Client: The target is a bacterial ABM domain-containing protein.

Target sequence: MIIVIVKAKIKNNKHEELRKIANILQYEYAVNENGCEQYESFIDGDTFITIERWSSQESLDLHLEAEHLKVYVPKLRECVVDETFDVQFIKSDDVSFVKI

Starting antibody Fv: VH: DVQLQESGPSLVKPSQTLSLTCSVTGDSVLNGFWSWIRKFPGNRLEYMGYVLSTGRTRYNPSLKSRISITRDTSKNQYYLDLNSVTTEDTATYYCANTIYGYWGQGTLVTVSA VL: DIVLTQSPATLSVTPGNSVSLSCRASQSVDIFLHWYQQKSHESPRLLIKFATELASGIPSRFSGSGSGTDFTLSINSVETEDFGMYFCQQHRPTRWTFGGGTKLEIK

Modelled complex:
């Protein structure tokens, strides 16, 4: 199981464009991708964050090769400072959920 | 402004390993889809393989036993190793990122005794 | 493998006329097909992205159409600089392929 955390600084005047693209990726694509267990994006001020969980390395690799990413990732890069995302990959054996 | 430049030998003997370097400026090799492509005599293009942002690779099945694509992030370079070459591997070799339309100038490699 | 078949292999045209180049896939590639131009002694140049989207800096006389298995590159009013090889390329995971090319030459 692979957890992915993406962070980027949003360019001035790009928040609405970035939110639109992020919503497409989350609500139109990720919900239907094999092995996608979680895909959520957030904007906090000028910070863009995604939290992702993929069932296997192969499902993550297929996601990274996905045609919709080839279309939309270049557009996201144009919305962020230095066209750069900070990406964290975390390998984990298990995840549990509780309500508190 | 992204630029790609191939470097390596222009002549390789049969049974040896063909090793090429691609130097990338204006973008990072940590981004995905950095590729090697070759053009045979007669203008046929062959996609050899690419490296993902995770560092994993996808290879053309016809080459999978002979090909290795690697990268060095400190130099912003990526590499092709093609083992056990024959005269049929004579081609112009390109480094490229075909999703963005970035191509090197190409380097002719001749495999000959 | 997804085989891309381009036709015709060679197309002769008088400058000023319009042409269409065909690319057919052995199975659906949806819209995930690029068109490239390659002139003699040059690297390939991206013309059309995702079947229909004109790449940056490409003249509007170039256009692409199709989806699934049948794709067309159209050139309205061919100019002398347009002569050369044209390739289609599909990029479905995990195995990318090129067509055999169409040579556009002066009639």
């Amino acid at each position: 199981m692979i957890i992915v955390i993406v962070k980027a600084k949003i360019k001035n005047n790009k928040h609405e464009e970035l939110r639109k693209i992020a919503n497409i990726l989350q609500y139109e694509y990720a919900v239907n991708e094999n092995g996608c267990e979680q895909y959520e994006s957030f904007i906090d001020g000028d910070t863009f964050i995604t939290i992702e969980r993929w069932s296997s390395q192969e499902s993550l690799d297929l996601h990274l090769e996905a045609e919709h990413l080839k279309v939309y990732v270049p557009k996201l890069r144009e919305c962020v400072v230095d066209e750069t995302f900070d990406v964290q990959f975390i390998k984990s054996d298990d995840v549990s959920f509780v309500k508190i | 402004d992204v630029q790609l430049q191939e470097s390596g030998p222009s002549l390789v003997k049969p049974s040896q390993t063909l090793s090429l370097t691609c130097s990338v400026t204006g973008d990072s090799v940590l981004n995905g889809f950095w590729s090697w492509i070759r053009k045979f005599p007669g203008n046929r293009l062959e996609y050899m393989g690419y490296v993902l942002s995770t560092g994993r690779t996808r290879y053309n099945p016809s080459l999978k036993s002979r090909i290795s694509i690697t990268r060095d992030t400190s130099k912003n370079q990526y590499y092709l190793d093609l083992n056990s070459v024959t005269t049929e591997d004579t081609a112009t070799y390109y480094c490229a990122n075909t999703i963005y339309g970035y191509w090197g100038q190409g380097t002719l490699v001749t495999v000959s005794a | 493998d997804i085989v891309l078949t381009q036709s015709p292999a060679t197309l002769s045209v008088t400058p000023g006329n319009s042409v269409s180049l065909s690319c057919r896939a052995s199975q659906s590639v949806d819209i995930f097909l690029h068109w490239y131009q390659q002139k003699s002694h040059e690297s390939p140049r991206l013309l059309i992205k995702f079947a229909t989207e004109l790449a940056s800096g490409i003249p509007s006389r170039f256009s692409g159409s199709g989806s699934g298995t049948d794709f067309t590159l159209s050139i309205n009013s061919v100019e002398t600089e347009d002569f050369g090889m044209y390739f289609c390329q599909q990029h479905r995971p995990t195995r990318w392929t090129f067509g055999g090319g169409t040579k556009l030459e002066i009639k």

All structures and binding outcomes discussed here are computed predictions, not measurements.

What does H:I99E do in the first step?

Consultant: It is predicted to impair binding severely. H:I99 (H: and L: mark the binder's heavy and light chains, each numbered sequentially) sits in CDR-H3 against target K70. Glutamate might seem a natural partner for lysine, but the variant yields no reliable model of the complex. Possibly a charge is too costly to bury here. The starting design remains the current lead.

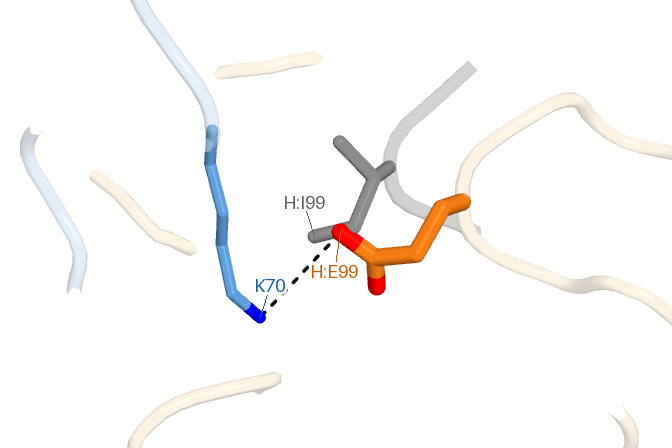
H:I99E beside target K70, with the old side chain in gray, the new one in orange and the target in blue. Throughout, dashed lines are the polar contacts of just the one model drawn; the text counts only contacts that most of the models share.

Client: What about L:H91R?

Consultant: Predicted binding is far weaker, so histidine stays. This CDR-L3 residue makes a backbone hydrogen bond with target K70, whereas the arginine variant cannot be placed with confidence. A longer, positive side chain may crowd or repel that lysine.

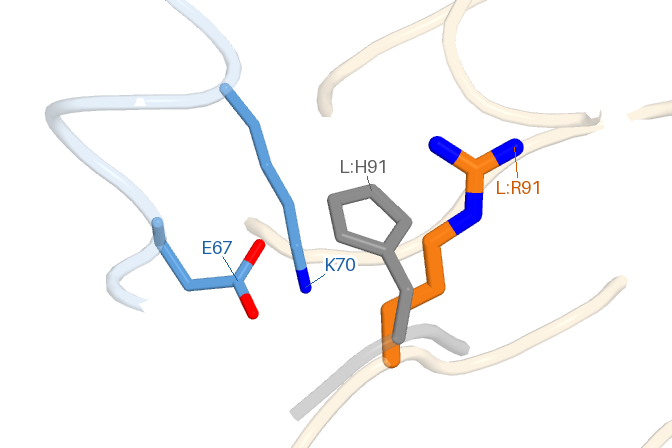
L:H91R laid onto the earlier design's pose, with target E67 and K70.

Client: How does H:Y100M fare?

Consultant: It is computed to be highly unfavorable and is dropped. H:Y100 in CDR-H3 rests on target P74, and with methionine the binding arrangement becomes uncertain. Aromatic rings often stack well on proline, and a flexible chain probably cannot replace that flat surface.

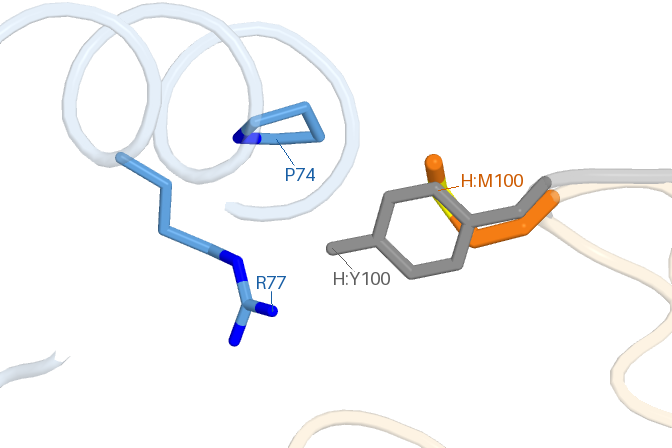
H:Y100M with target P74 and R77.

Client: And H:N31Y?

Consultant: This mutation is predicted to weaken binding greatly, so the current lead stands. H:N31 in CDR-H1 only grazes target R77. Tyrosine may be too bulky for the spot, though without a dependable model of the variant, the contacts cannot settle the cause.

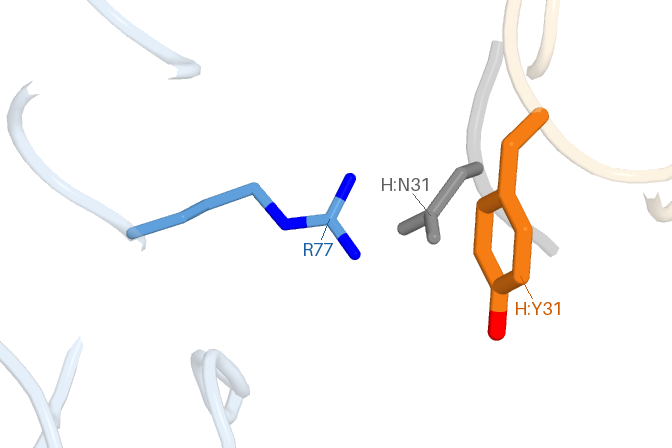
H:N31Y next to target R77.

Client: What happens with H:Y100P?

Consultant: Predicted binding is much weaker, and tyrosine is retained. The ring that lies on target P74 is gone, and no trustworthy complex emerges. Proline may also distort the loop, but since methionine fails too, losing the tyrosine side chain is the likely common cause.

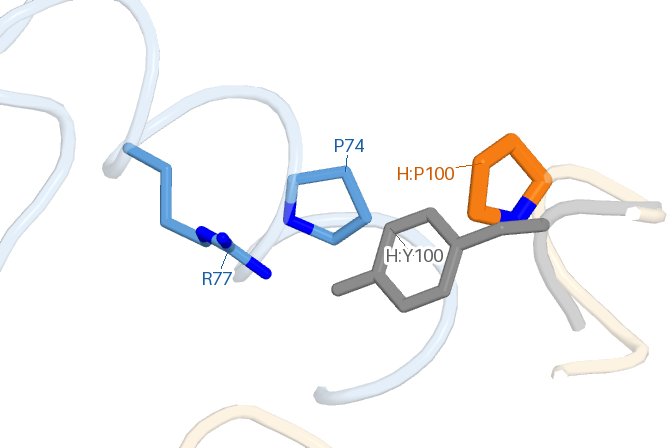
H:Y100P laid onto the earlier design's pose, with target P74 and R77.

Client: What does H:R58I do?

Consultant: It is computed to be strongly unfavorable, so arginine stays. H:R58 in CDR-H2 forms salt bridges with target E58 and E65 and also lies against E65. The isoleucine variant has no well-defined placement, plausibly because a short, nonpolar side chain leaves this acidic patch without a key partner.

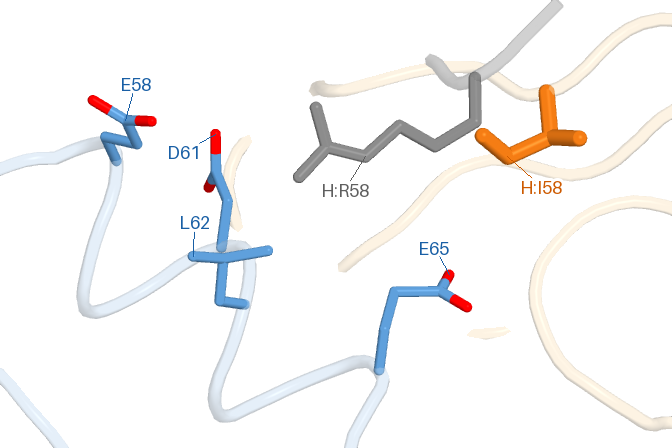
H:R58I with target E58, D61, L62 and E65.

Client: How about H:L52I?

Consultant: Predicted binding is far stronger, and this variant becomes the current lead. Leucine at this CDR-H2 position touches target D61 and E65, while isoleucine meets target L64. Branching closer to the backbone seems to suit that hydrophobic partner.

The change also spreads. H:N31 and H:Y100 settle against target R77, and the salt bridge to target E58 passes from H:R58 to H:R56. Meanwhile H:R56 leaves target Q57, and L:P93 leaves target E65. Some of the gain may therefore come from a better overall seating.

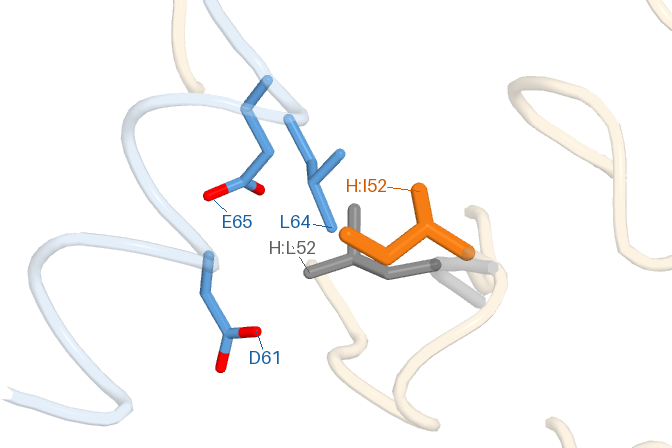
H:L52I with target D61, L64 and E65.

Client: What comes of H:S53L?

Consultant: It is predicted to improve binding and joins H:L52I in the current lead. Serine in CDR-H2 scarcely reaches target L64. Leucine contacts both L64 and the target's strand residue F89, and neighboring H:T54 now meets L64 too. The larger nonpolar side chain probably covers a hydrophobic patch that serine leaves open.

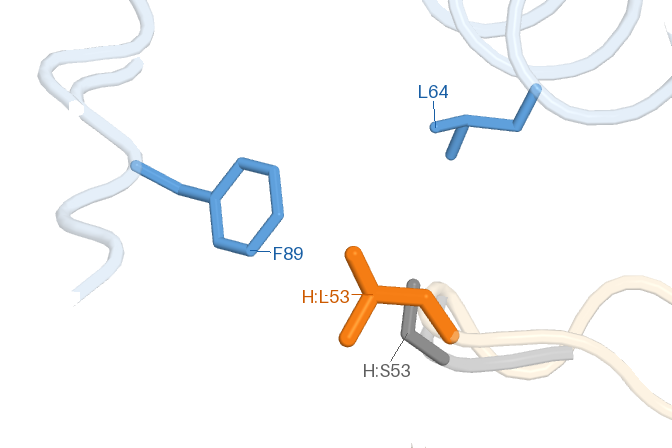
H:S53L with target L64 and F89.

Client: What is the effect of H:I99T?

Consultant: Predicted binding is about the same, so the current lead keeps isoleucine. Threonine only brushes target K70 and P74, where isoleucine rests on K70, and H:R56 loses a salt bridge to target E65. Close packing here thus appears dispensable, which suggests that glutamate's problem is its charge or shape.

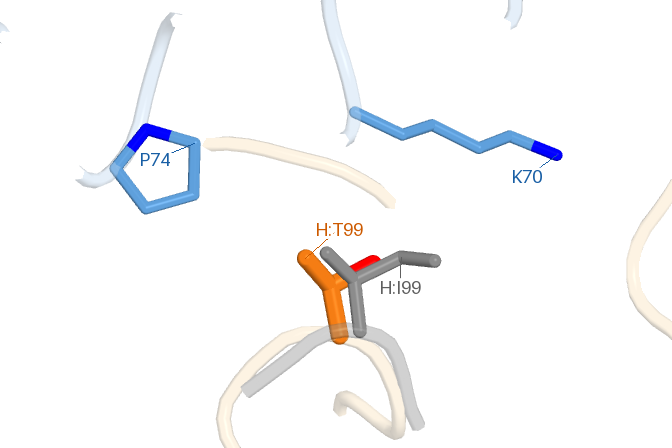
H:I99T with target K70 and P74.

Client: And L:F32I?

Consultant: It is computed to be roughly neutral and is not carried forward. Either side chain in CDR-L1 lies against target E67, so an aromatic ring seems unnecessary. Elsewhere, H:T54 gains contact with target L60, while the salt bridge from H:R56 to target E65 disappears.

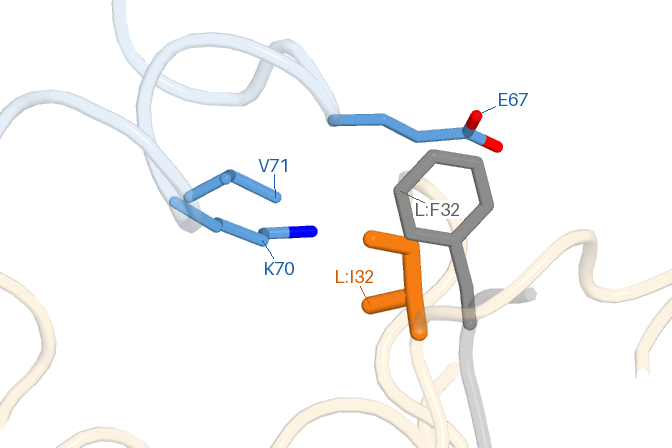
L:F32I with target E67, K70 and V71.

Client: How does the step with H:N31S turn out?

Consultant: Predicted binding is weaker, so asparagine stays. In the current lead it rests against target R77, and serine replaces that contact with a hydrogen bond to the same residue. The bond may not repay the lost packing. Given tyrosine's result in the starting design, an intermediate size seems to fit best.

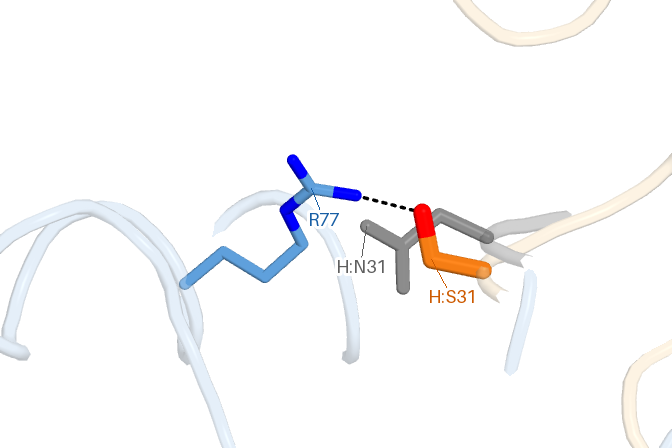
H:N31S beside target R77.

Client: What about H:T54Y?

Consultant: This mutation is predicted to impair binding sharply and is set aside. H:T54 in CDR-H2 hydrogen bonds to target D61 while touching L64 and F89. Tyrosine keeps those nonpolar contacts and adds target V87, but gives up the hydrogen bond.

Nearby, H:L53 loses target F89, and H:R56 loses its salt bridges to target E58 and E65. New contacts, including a hydrogen bond from H:Y100 to the backbone of target K70, do not compensate. The large ring probably displaces a loop that already fits well.

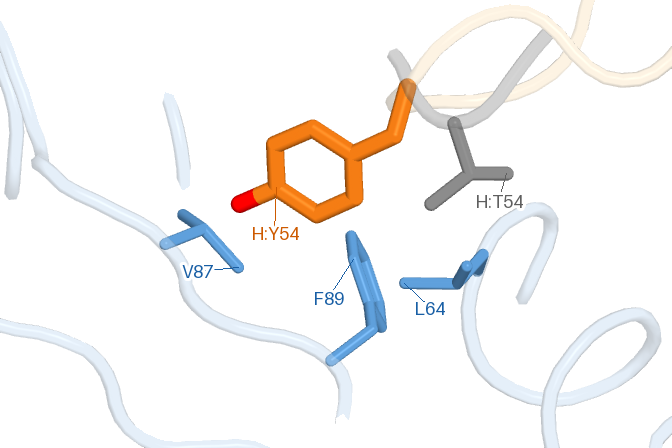
H:T54Y with target L64, V87 and F89, the old binder laid onto the new pose.

Client: What does L:R92Y do?

Consultant: It is computed to be favorable and enters the current lead. Arginine in CDR-L3 makes only glancing contact with target E67, despite their opposite charges, whereas tyrosine lies against it. Around it, L:F32 reaches target V71, L:T94 meets target E65, and L:P93 trades contact with E67 for a backbone hydrogen bond with target K70. The ring may help the light chain sit more snugly on this helical surface.

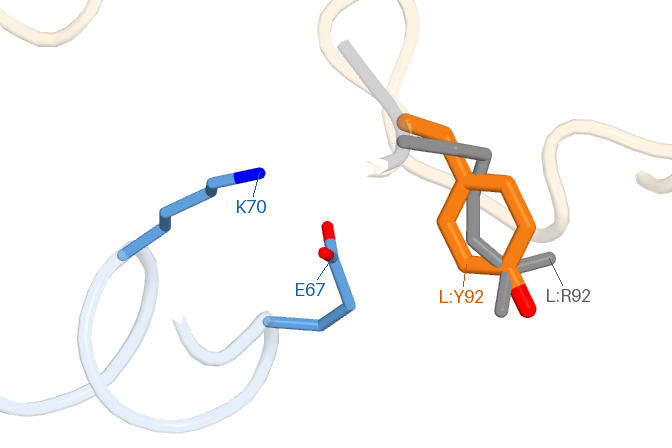
L:R92Y with target E67 and K70.

Client: How does L:T94N compare?

Consultant: Predicted binding is essentially unchanged, and threonine is kept. It touches target E65 from CDR-L3, while asparagine hardly does, so that contact probably contributes little.

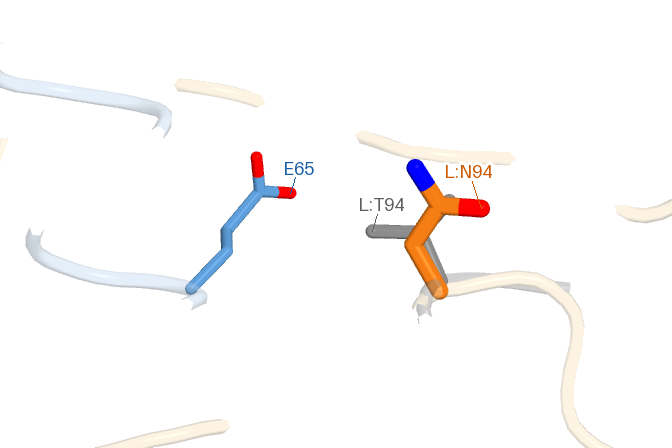
L:T94N beside target E65.

Client: And L:F32R?

Consultant: It is predicted to impair binding heavily, leaving the current lead as it is. Phenylalanine contacts target E67 and V71, and the arginine variant gives no credible bound arrangement. Since isoleucine is tolerated in an earlier lead, this position seems to need nonpolar character more than a charge to complement E67.

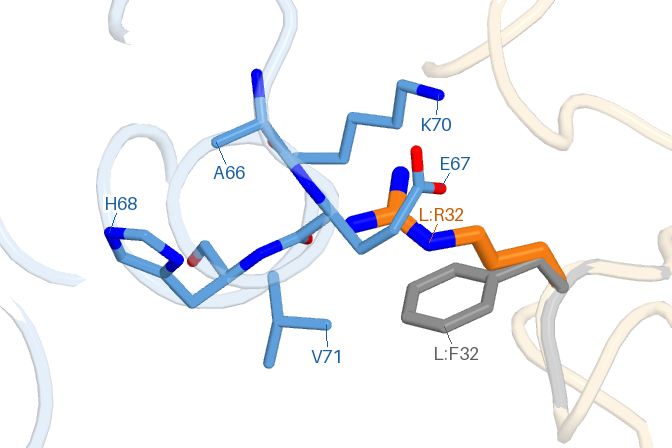
L:F32R laid onto the earlier design's pose, with target A66, E67, H68, K70 and V71.

Client: Which design ranks best overall?

Consultant: The one carrying H:L52I, H:S53L and L:R92Y. Its predicted binding is far stronger than the starting design's, and its interface is modelled with confidence.

Its sequence is: VH: DVQLQESGPSLVKPSQTLSLTCSVTGDSVLNGFWSWIRKFPGNRLEYMGYVILTGRTRYNPSLKSRISITRDTSKNQYYLDLNSVTTEDTATYYCANTIYGYWGQGTLVTVSA VL: DIVLTQSPATLSVTPGNSVSLSCRASQSVDIFLHWYQQKSHESPRLLIKFATELASGIPSRFSGSGSGTDFTLSINSVETEDFGMYFCQQHYPTRWTFGGGTKLEIK

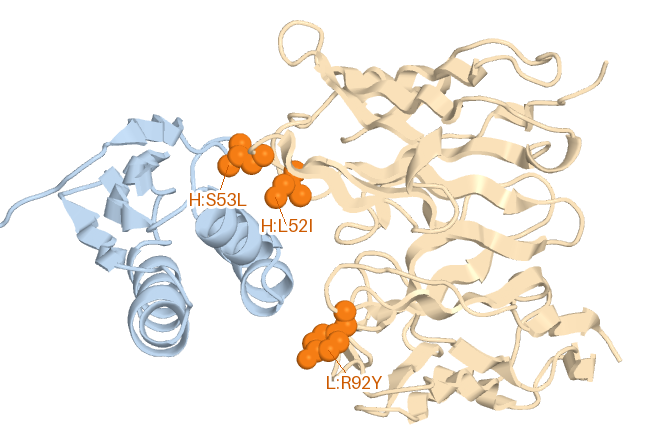
The whole final complex, with the target in pale blue, the binder in pale orange and the side chains that differ from the start as orange spheres.

Client: So what does this target want from a binder?

Consultant: The predictions favor a CDR-H2 that combines hydrophobic packing with charge pairing. H:I52 and H:L53 cover the patch formed by target L64 and F89, and the small H:T54 hydrogen bonds to target D61. H:R56 and H:R58 between them pair with the acidic target residues E58, D61 and E65, with H:Y50 also hydrogen bonding to E65.

Toward target P74 and R77, they favor tyrosine at H:100 and asparagine at H:31, alongside the salt bridge from H:D27 to R77. Around target E67, K70 and V71, they favor tyrosine at L:92, histidine at L:91 and a nonpolar residue at L:32. H:F33 and L:F50 also flank K70, although they, like H:D27 and H:Y50, are never varied. There is some latitude for threonine at H:99 and asparagine at L:94.

The predictions argue against glutamate at H:99, arginine at L:32 or L:91, bulky rings at H:31 or H:54, shrinking H:31 to serine, and giving up H:R58 or H:Y100. An opposite charge nearby on the target is not reason enough to add a charged residue, because the side chain's shape appears to matter as well.